Single substitutions in a helical minibinder against RimM

The starting design is a 64-residue minibinder that lays two helices against its target, the ribosome maturation factor RimM from Collinsella. Every structure and binding outcome described here is computed rather than measured.

Target sequence: MRCLFRTIARIVKTHGSKGEVVAVAPRGLPFCLQAGLEVAIVPPSLDRDRFCLVESVSSERDRAAIIGFSGIHDLDAADSIVGCQVLASREDLALGSEFATLEELEGREVLDQHHGLLGTLIAIEETPAHPLWVVRDRNGRDILIPAVSAIILHVPDSGALEVSIPDGLLDLGANS

Starting design: SEELEEFIEDLKQFIEWFSDFLKELKKFIEDFKKSGKLDEKRLKQLIEDFGLMIEFYLNIIYYR

Structure prediction before any mutation:
């Protein structure tokens, strides 16, 4: 079962007097908070909109960082959210591929910005540097695509995966 | 053991939130009965809270 929202951080303590807090990613997940991301801090406080924006992220290290949230700008407000958890819509998370498994992505068509339909995602291979997407074309040949931000443009909840592949990489796949 | 402790603490947090939600819902119903006026802003917040509680619970159960 897939959730519409993911828990992406816990708020562990305040930082400074201007409303910032230290947030830590859950076990086994990368740190996903970034400026402009819409989040819900739960359990919510009484009289506020349930969603706010991440205004700042600083001092990121070891799956933790110092976070400023919209509407939380003094120590009393920051203290009120210590112990809370942070949810974000899966749709809003910038790199769904960082959370996505083969089970979530297998079978989707892969569309390239310039070359159109490349094929179907059939496997994800791990390397020390980055994941590799294995895309099988209509001829049964496998195209290896580095799953990095320069190439992976959009990973929606459903439908086609969007990429931008350098021409030279397609030539290598064609020879395989 | 640490994973179990985190699971139990998250579940306790959910249970406490749900208890608080029920108190807020009861108060909302009482206020409506007393005044005869529907507080649409408060109702929208309760609906959002319920949805977020479900998502939070699902994350505890299906994601670690």
């Amino acid at each position: 079962m897939r959730c519409l929202f993911r828990t992406i951080a816990r708020i562990v303590k305040t930082h400074g007097s201007k409303g910032e807090v230290v947030a830590v990613a859950p076990r086994g997940l990368p740190f996903c908070l970034q400026a402009g991301l819409e989040v819900a801090i739960v359990p919510p406080s009484l009289d506020r909109d349930r969603f706010c924006l991440v205004e700042s992220v600083s001092s990121e290290r070891d799956r933790a960082a110092i976070i400023g949230f919209s509407g939380i700008h003094d120590l009393d407000a920051a203290d009120s959210i210590v112990g809370c958890q942070v949810l974000a819509s899966r749709e809003d998370l910038a790199l769904g591929s960082e959370f996505a498994t083969l089970e979530e992505l297998e079978g989707r068509e892969v569309l390239d910005q310039h070359h159109g339909l490349l094929g179907t995602l059939i496997a994800i291979e791990e390397t020390p540097a980055h994941p590799l997407w294995v895309v099988r074309d209509r001829n049964g040949r496998d195209i290896l695509i580095p799953a990095v931000s320069a190439i992976i443009l959009h990973v929606p909840d459903s439908g086609a995966l969007e990429v931008s592949i350098p021409d030279g990489l397609l030539d290598l796949g064609a020879n395989s | 053991s640490e994973e179990l402790e985190e699971f139990i603490e998250d579940l306790k947090q959910f249970i406490e939130w749900f208890s608080d939600f029920l108190k807020e819902l009861k108060k909302f119903i009482e206020d409506f009965k007393k005044s005869g006026k529907l507080d649409e802003k408060r109702l929208k917040q309760l609906i959002e809270d319920f949805g977020l509680m479900i998502e939070f619970y699902l994350n505890i159960i299906y994601y670690r």

The binder's first helix runs from target Arg27, where it forms salt bridges, past Gln85 to the Pro43–Pro44 loop. Its second helix extends from target Arg50 across Ala40 and Val42 to the N-terminal segment, Met1 to Thr7. Each round makes a substitution in the binder and compares the variant with the best design so far, called the reference.

Round 1 tests Q13R. Gln13, in the first helix, rests on target Pro43 and hydrogen-bonds to Gln85 and the Gly83 backbone. The predicted result is a loss of binding relative to the reference. Arginine keeps the Pro43 contact but neither hydrogen bond, and the binder shifts, also separating its Asp10 from target Gln85. The longer, charged side chain probably cannot reproduce the amide's bonding geometry.

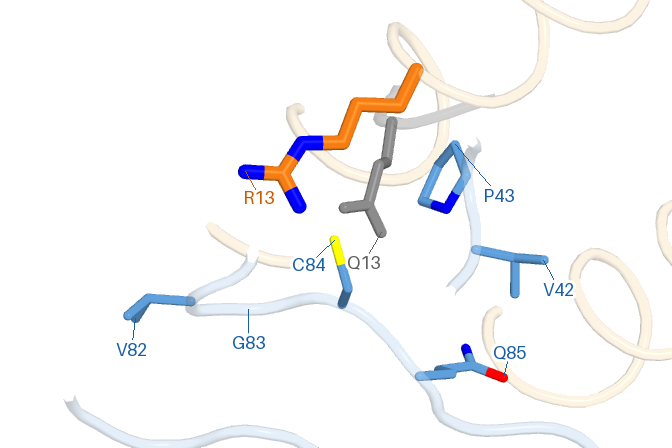
Q13R near target Pro43, Gly83 and Gln85, with the old side chain in gray, the new one in orange and target residues in blue. In every panel, a dashed line is a polar contact in that particular model; the discussion ignores those that don't recur across predictions.

Round 2 makes W17F, one turn along the helix, where tryptophan covers target Val42, Pro43 and Pro44. In the model, this renders the binder far less sticky toward the target. Phenylalanine misses Pro43, the pose moves, and binder Asp10 and Gln13 lose hydrogen bonds to target Gln85 and Gly83, respectively. The broad indole seems necessary to span this nonpolar patch and keep the helix seated.

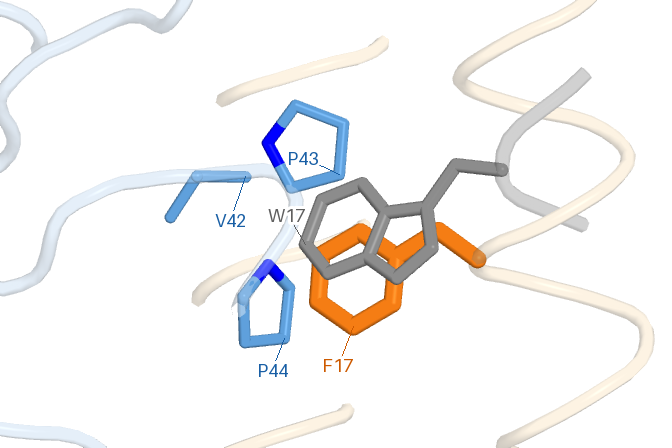
W17F beside target Val42, Pro43 and Pro44.

Round 3 introduces F56Y in the second helix, where phenylalanine lies against target Val42 and Gln85. Predicted binding is weaker than for the reference. Tyrosine retains these neighbors, reaches Leu87 and hydrogen-bonds to Gln85, so the local contacts do not explain the loss. The cost of partly burying a hydroxyl is one possibility.

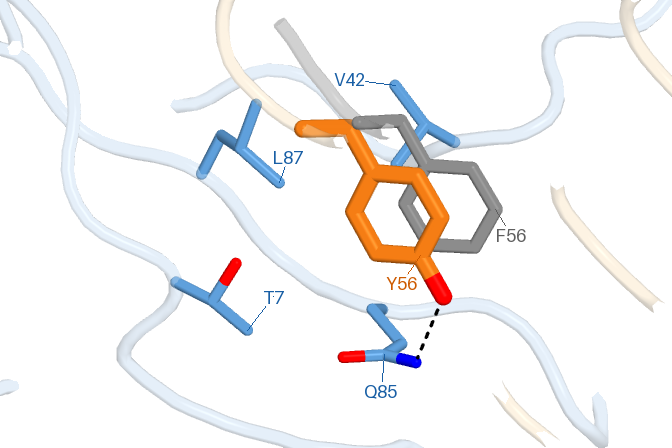
F56Y among target Thr7, Val42, Gln85 and Leu87.

In round 4, L52I replaces a second-helix leucine that nestles against target Ala40, Val42 and Arg50. The binder's modelled hold on the target is weaker. Isoleucine touches Ala40 and Phe51 but leaves Val42 and Arg50. Since the two side chains are isomers, branching closer to the backbone probably gives a poorer fit.

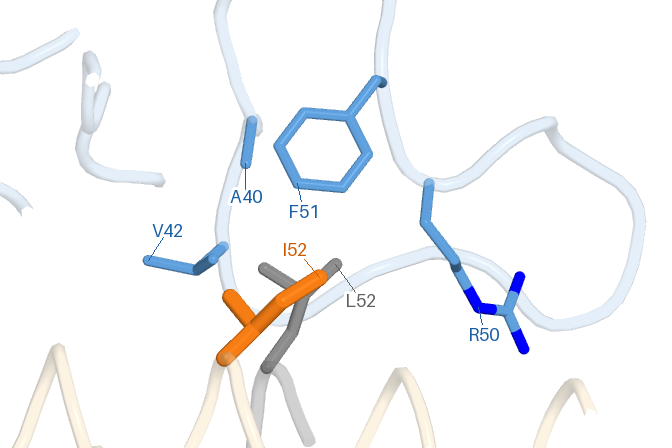
L52I with target Ala40, Val42, Arg50 and Phe51.

Round 5 examines E3L near the binder's N-terminus, where glutamate leans on target Arg27. Per the model, the substitution probably leaves recognition of the target intact, and the reference stands. Leucine leans on the same arginine, suggesting that this contact does not depend on a negative charge.

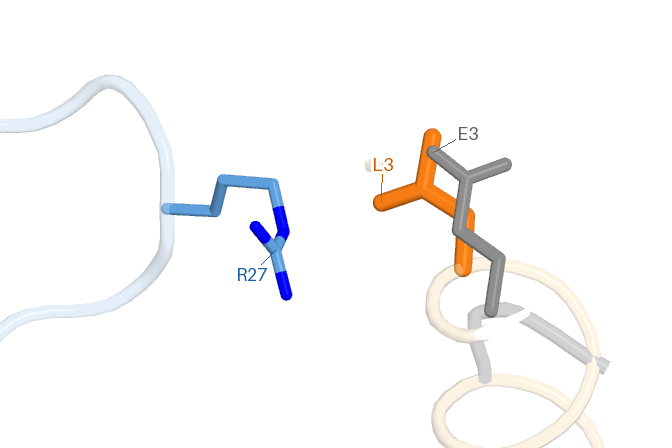
E3L next to target Arg27.

Round 6 turns to N59K. Asn59, late in the second helix, hydrogen-bonds to the backbone of target Phe5 and Thr7 and sits against Arg6 and Thr7. In the prediction, the substitution appears to compromise binding severely. No reliable placement of the binder emerges. Lysine is longer and cannot both donate and accept hydrogen bonds as an amide does, which probably leaves it ill matched to this strand.

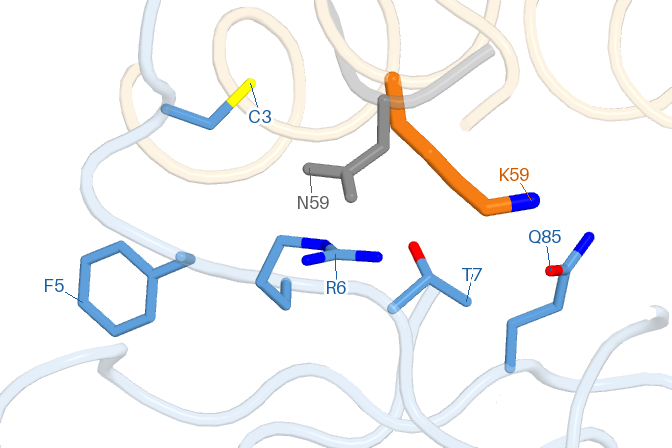
N59K near target Phe5, Arg6 and Thr7, with the variant laid onto the earlier design's pose.

Round 7 tests L52D, again replacing the leucine that meets target Ala40, Val42 and Arg50. The computed result is a large loss relative to the reference. The model cannot settle on a bound arrangement. Despite the nearby arginine, placing a carboxylate against alanine and valine is likely costly, and the shorter side chain gives up nonpolar surface.

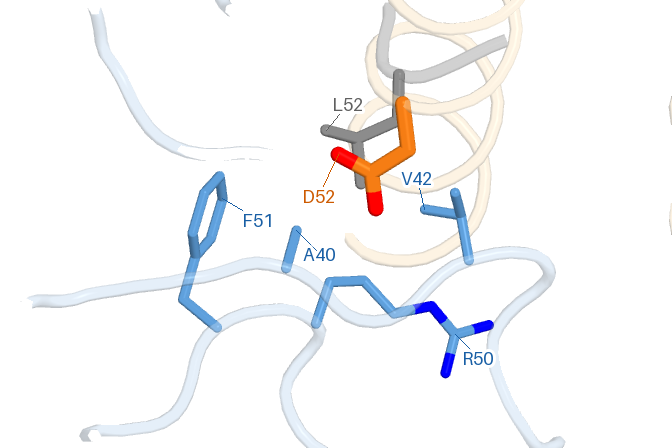
L52D near target Ala40, Val42, Arg50 and Phe51, with the variant laid onto the earlier design's pose.

Round 8 makes Q13Y, exchanging the glutamine bonded to target Gly83 and Gln85 for an aromatic residue. This is predicted to leave the binder much less sticky. Tyrosine touches only Pro43, and the displaced binder also loses the contacts of its Asp10 with target Gln85 and its Leu52 with target Val42. As with arginine, the amide's bonds are gone, and the rigid ring may be harder still to accommodate.

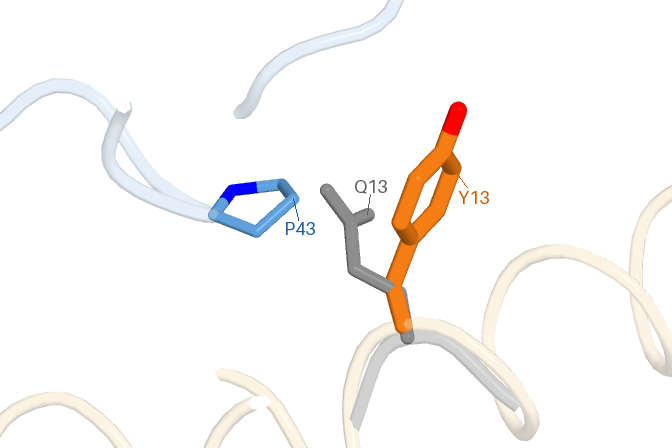
Q13Y beside target Pro43, with the old binder laid onto the new pose.

Round 9 introduces N59Y at the asparagine that bonds to the backbone of target Phe5 and Thr7. Computed binding strength seems far lower than for the reference. Again, no dependable pose is found. A bulky ring probably cannot fit where the small amide approaches the target's main chain.

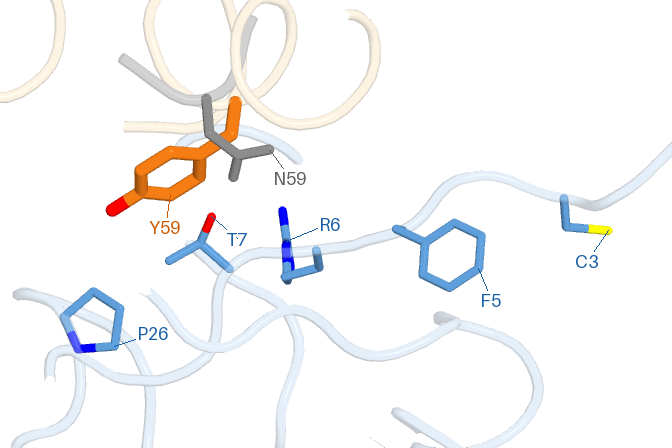
N59Y with target Cys3, Phe5, Arg6, Thr7 and Pro26.

In round 10, E3R reverses the charge of the glutamate lying against target Arg27. The binder's predicted hold is essentially unchanged, so the reference is retained. The new arginine still touches Arg27 despite their like charges. At the edge of the interface, solvent may soften the repulsion.

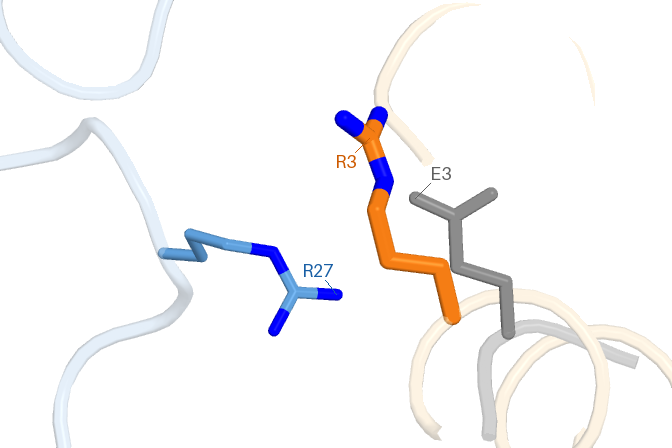
E3R next to target Arg27.

Round 11 examines E24Q, at a first-helix glutamate that only grazes target Leu46. Per the model, the substitution probably enhances recognition, and the variant becomes the reference. Glutamine grazes Leu46 just as lightly, so the contacts do not account for the gain. Removing a negative charge near a loop that carries target Asp47 and Asp49 might help, but this is conjecture.

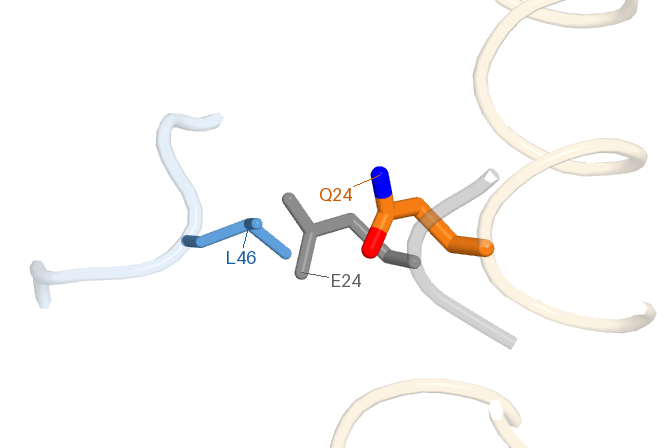
E24Q near target Leu46.

Round 12 adds E3W to this reference, in which Glu3 just brushes target Arg27. The calculation indicates that binding is heavily compromised. Tryptophan finds no lasting partner, and the binder moves, breaking the hydrogen bonds of its Asp10 and Gln13 to target Gln85 and of Gln13 to target Gly83. Given that leucine and arginine are tolerated here, the bulky ring may favor another placement, though its contacts do not show why.

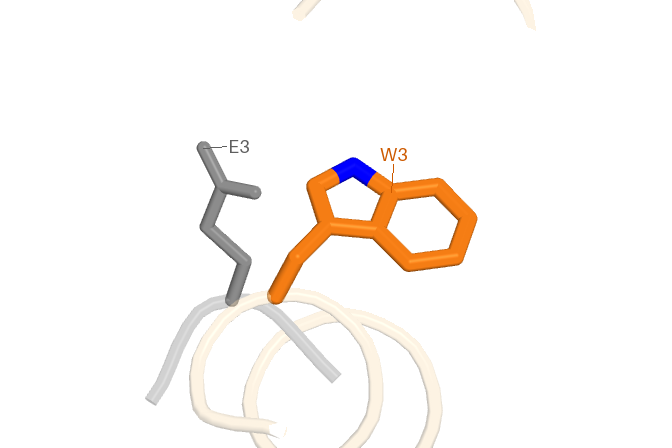
E3W with the old binder laid onto the new pose and no target residue close enough to be drawn.

Round 13 tests Q13L at the glutamine that rests on target Pro43 and bonds to Gly83 and Gln85. The predicted result is a loss relative to the reference. Leucine preserves the Pro43 contact and the overall pose but cannot hydrogen-bond through its side chain. Together with the arginine and tyrosine variants, this suggests that the amide's bonds are the main contribution of position 13.

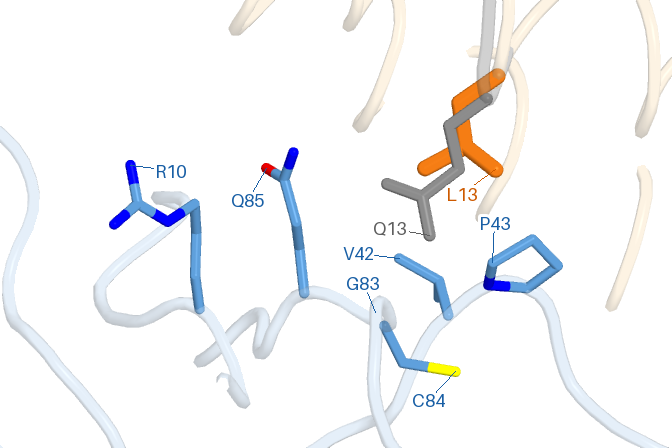
Q13L among target Pro43, Gly83 and Gln85.

Round 14 makes N59Q, lengthening by one methylene the side chain that bonds to the backbone of target Phe5 and Thr7. The modelled binder becomes much less sticky. Glutamine keeps the Phe5 bond and the Arg6 contact but loses Thr7 entirely, while binder Tyr63 leaves target Cys3. An amide alone is apparently insufficient: the site seems to require asparagine's short reach, which lysine and tyrosine also exceed.

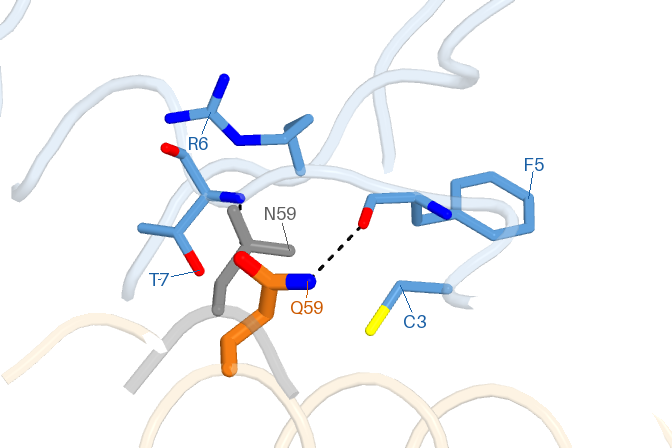
N59Q with target Cys3, Phe5, Arg6 and Thr7.

Round 15 introduces Q45Y in the second helix, where the reference's glutamine lies against target Arg50. Predicted binding strength is higher, and this variant becomes the reference. Tyrosine lies along target Arg48, Asp49 and Arg50, hydrogen-bonding to the backbone of Arg48 and Asp49 and to the Asp49 side chain. Binder Leu52 also gains contact with target Phe51. A broad ring with a polar tip plausibly suits this charged loop by supplying both surface and hydrogen bonds.

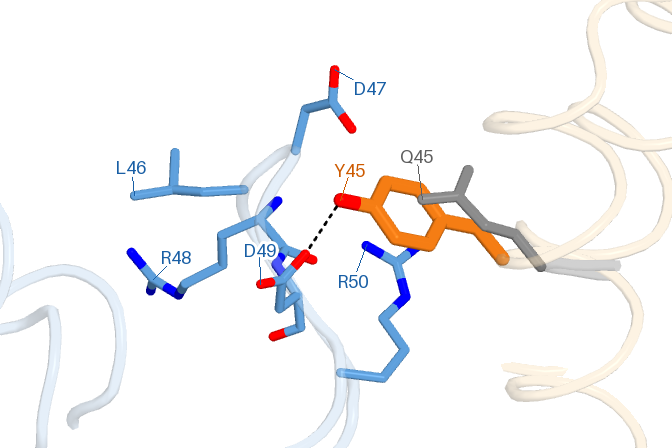
Q45Y along target Arg48, Asp49 and Arg50.

In round 16, E3R is applied to the reference carrying E24Q and Q45Y, where Glu3 makes only a glancing contact with target Arg27. The computed hold on the target is about the same, and the substitution is not kept. Arginine sits near the like-charged Arg27 and forms a salt bridge with target Glu125, while binder Glu2 loses its bridge to Arg27 and binder Tyr45 loses some loop contacts. These changes may roughly cancel.

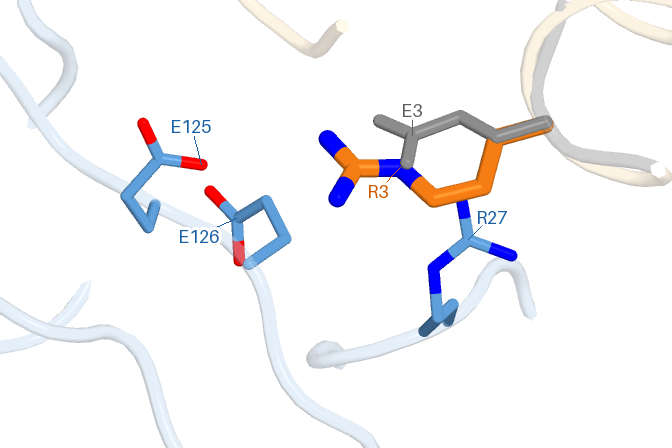
E3R near target Arg27, Glu125 and Glu126, with the old binder laid onto the new pose.

The best design overall carries E24Q and Q45Y. It is predicted to bind better than the starting design, and its interface is modelled with confidence.

Final design: SEELEEFIEDLKQFIEWFSDFLKQLKKFIEDFKKSGKLDEKRLKYLIEDFGLMIEFYLNIIYYR

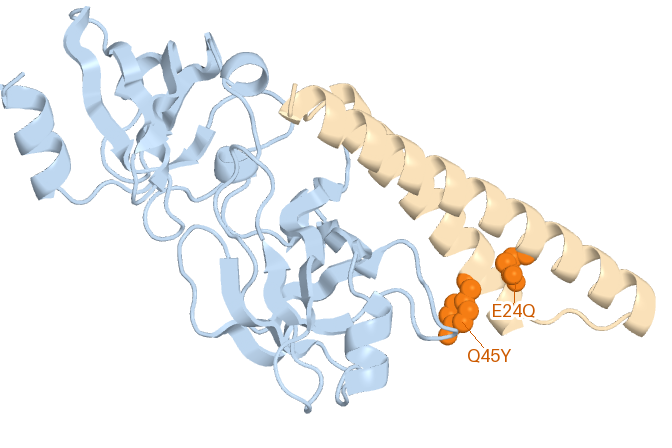
The whole final complex, with the target in pale blue, the binder in pale orange and the side chains that differ from the start as orange spheres.

For this target, the predictions favor precisely sized amides where the binder meets exposed backbone: asparagine at position 59 for target Phe5 and Thr7, and glutamine at 13 for target Gly83 and the Gln85 side chain. The nonpolar surface around target Ala40, Val42 and the Pro43–Pro44 loop is best served by binder Trp17, Leu52 and Phe56. Tyrosine at 45 is preferred for the target's Arg48–Arg50 loop, and glutamine is preferred to glutamate at 24 for reasons that remain unclear. Binder Glu2, Glu6, Asp10, Asp49 and Glu55 supply further polar contacts, but their importance is untested.

The predictions disfavor longer side chains at 59, loss of the amide at 13, a smaller ring at 17, isoleucine or aspartate at 52, and an added hydroxyl at 56. Position 3 accepts glutamate, leucine or arginine with little modelled effect on binding, but tryptophan is best avoided there.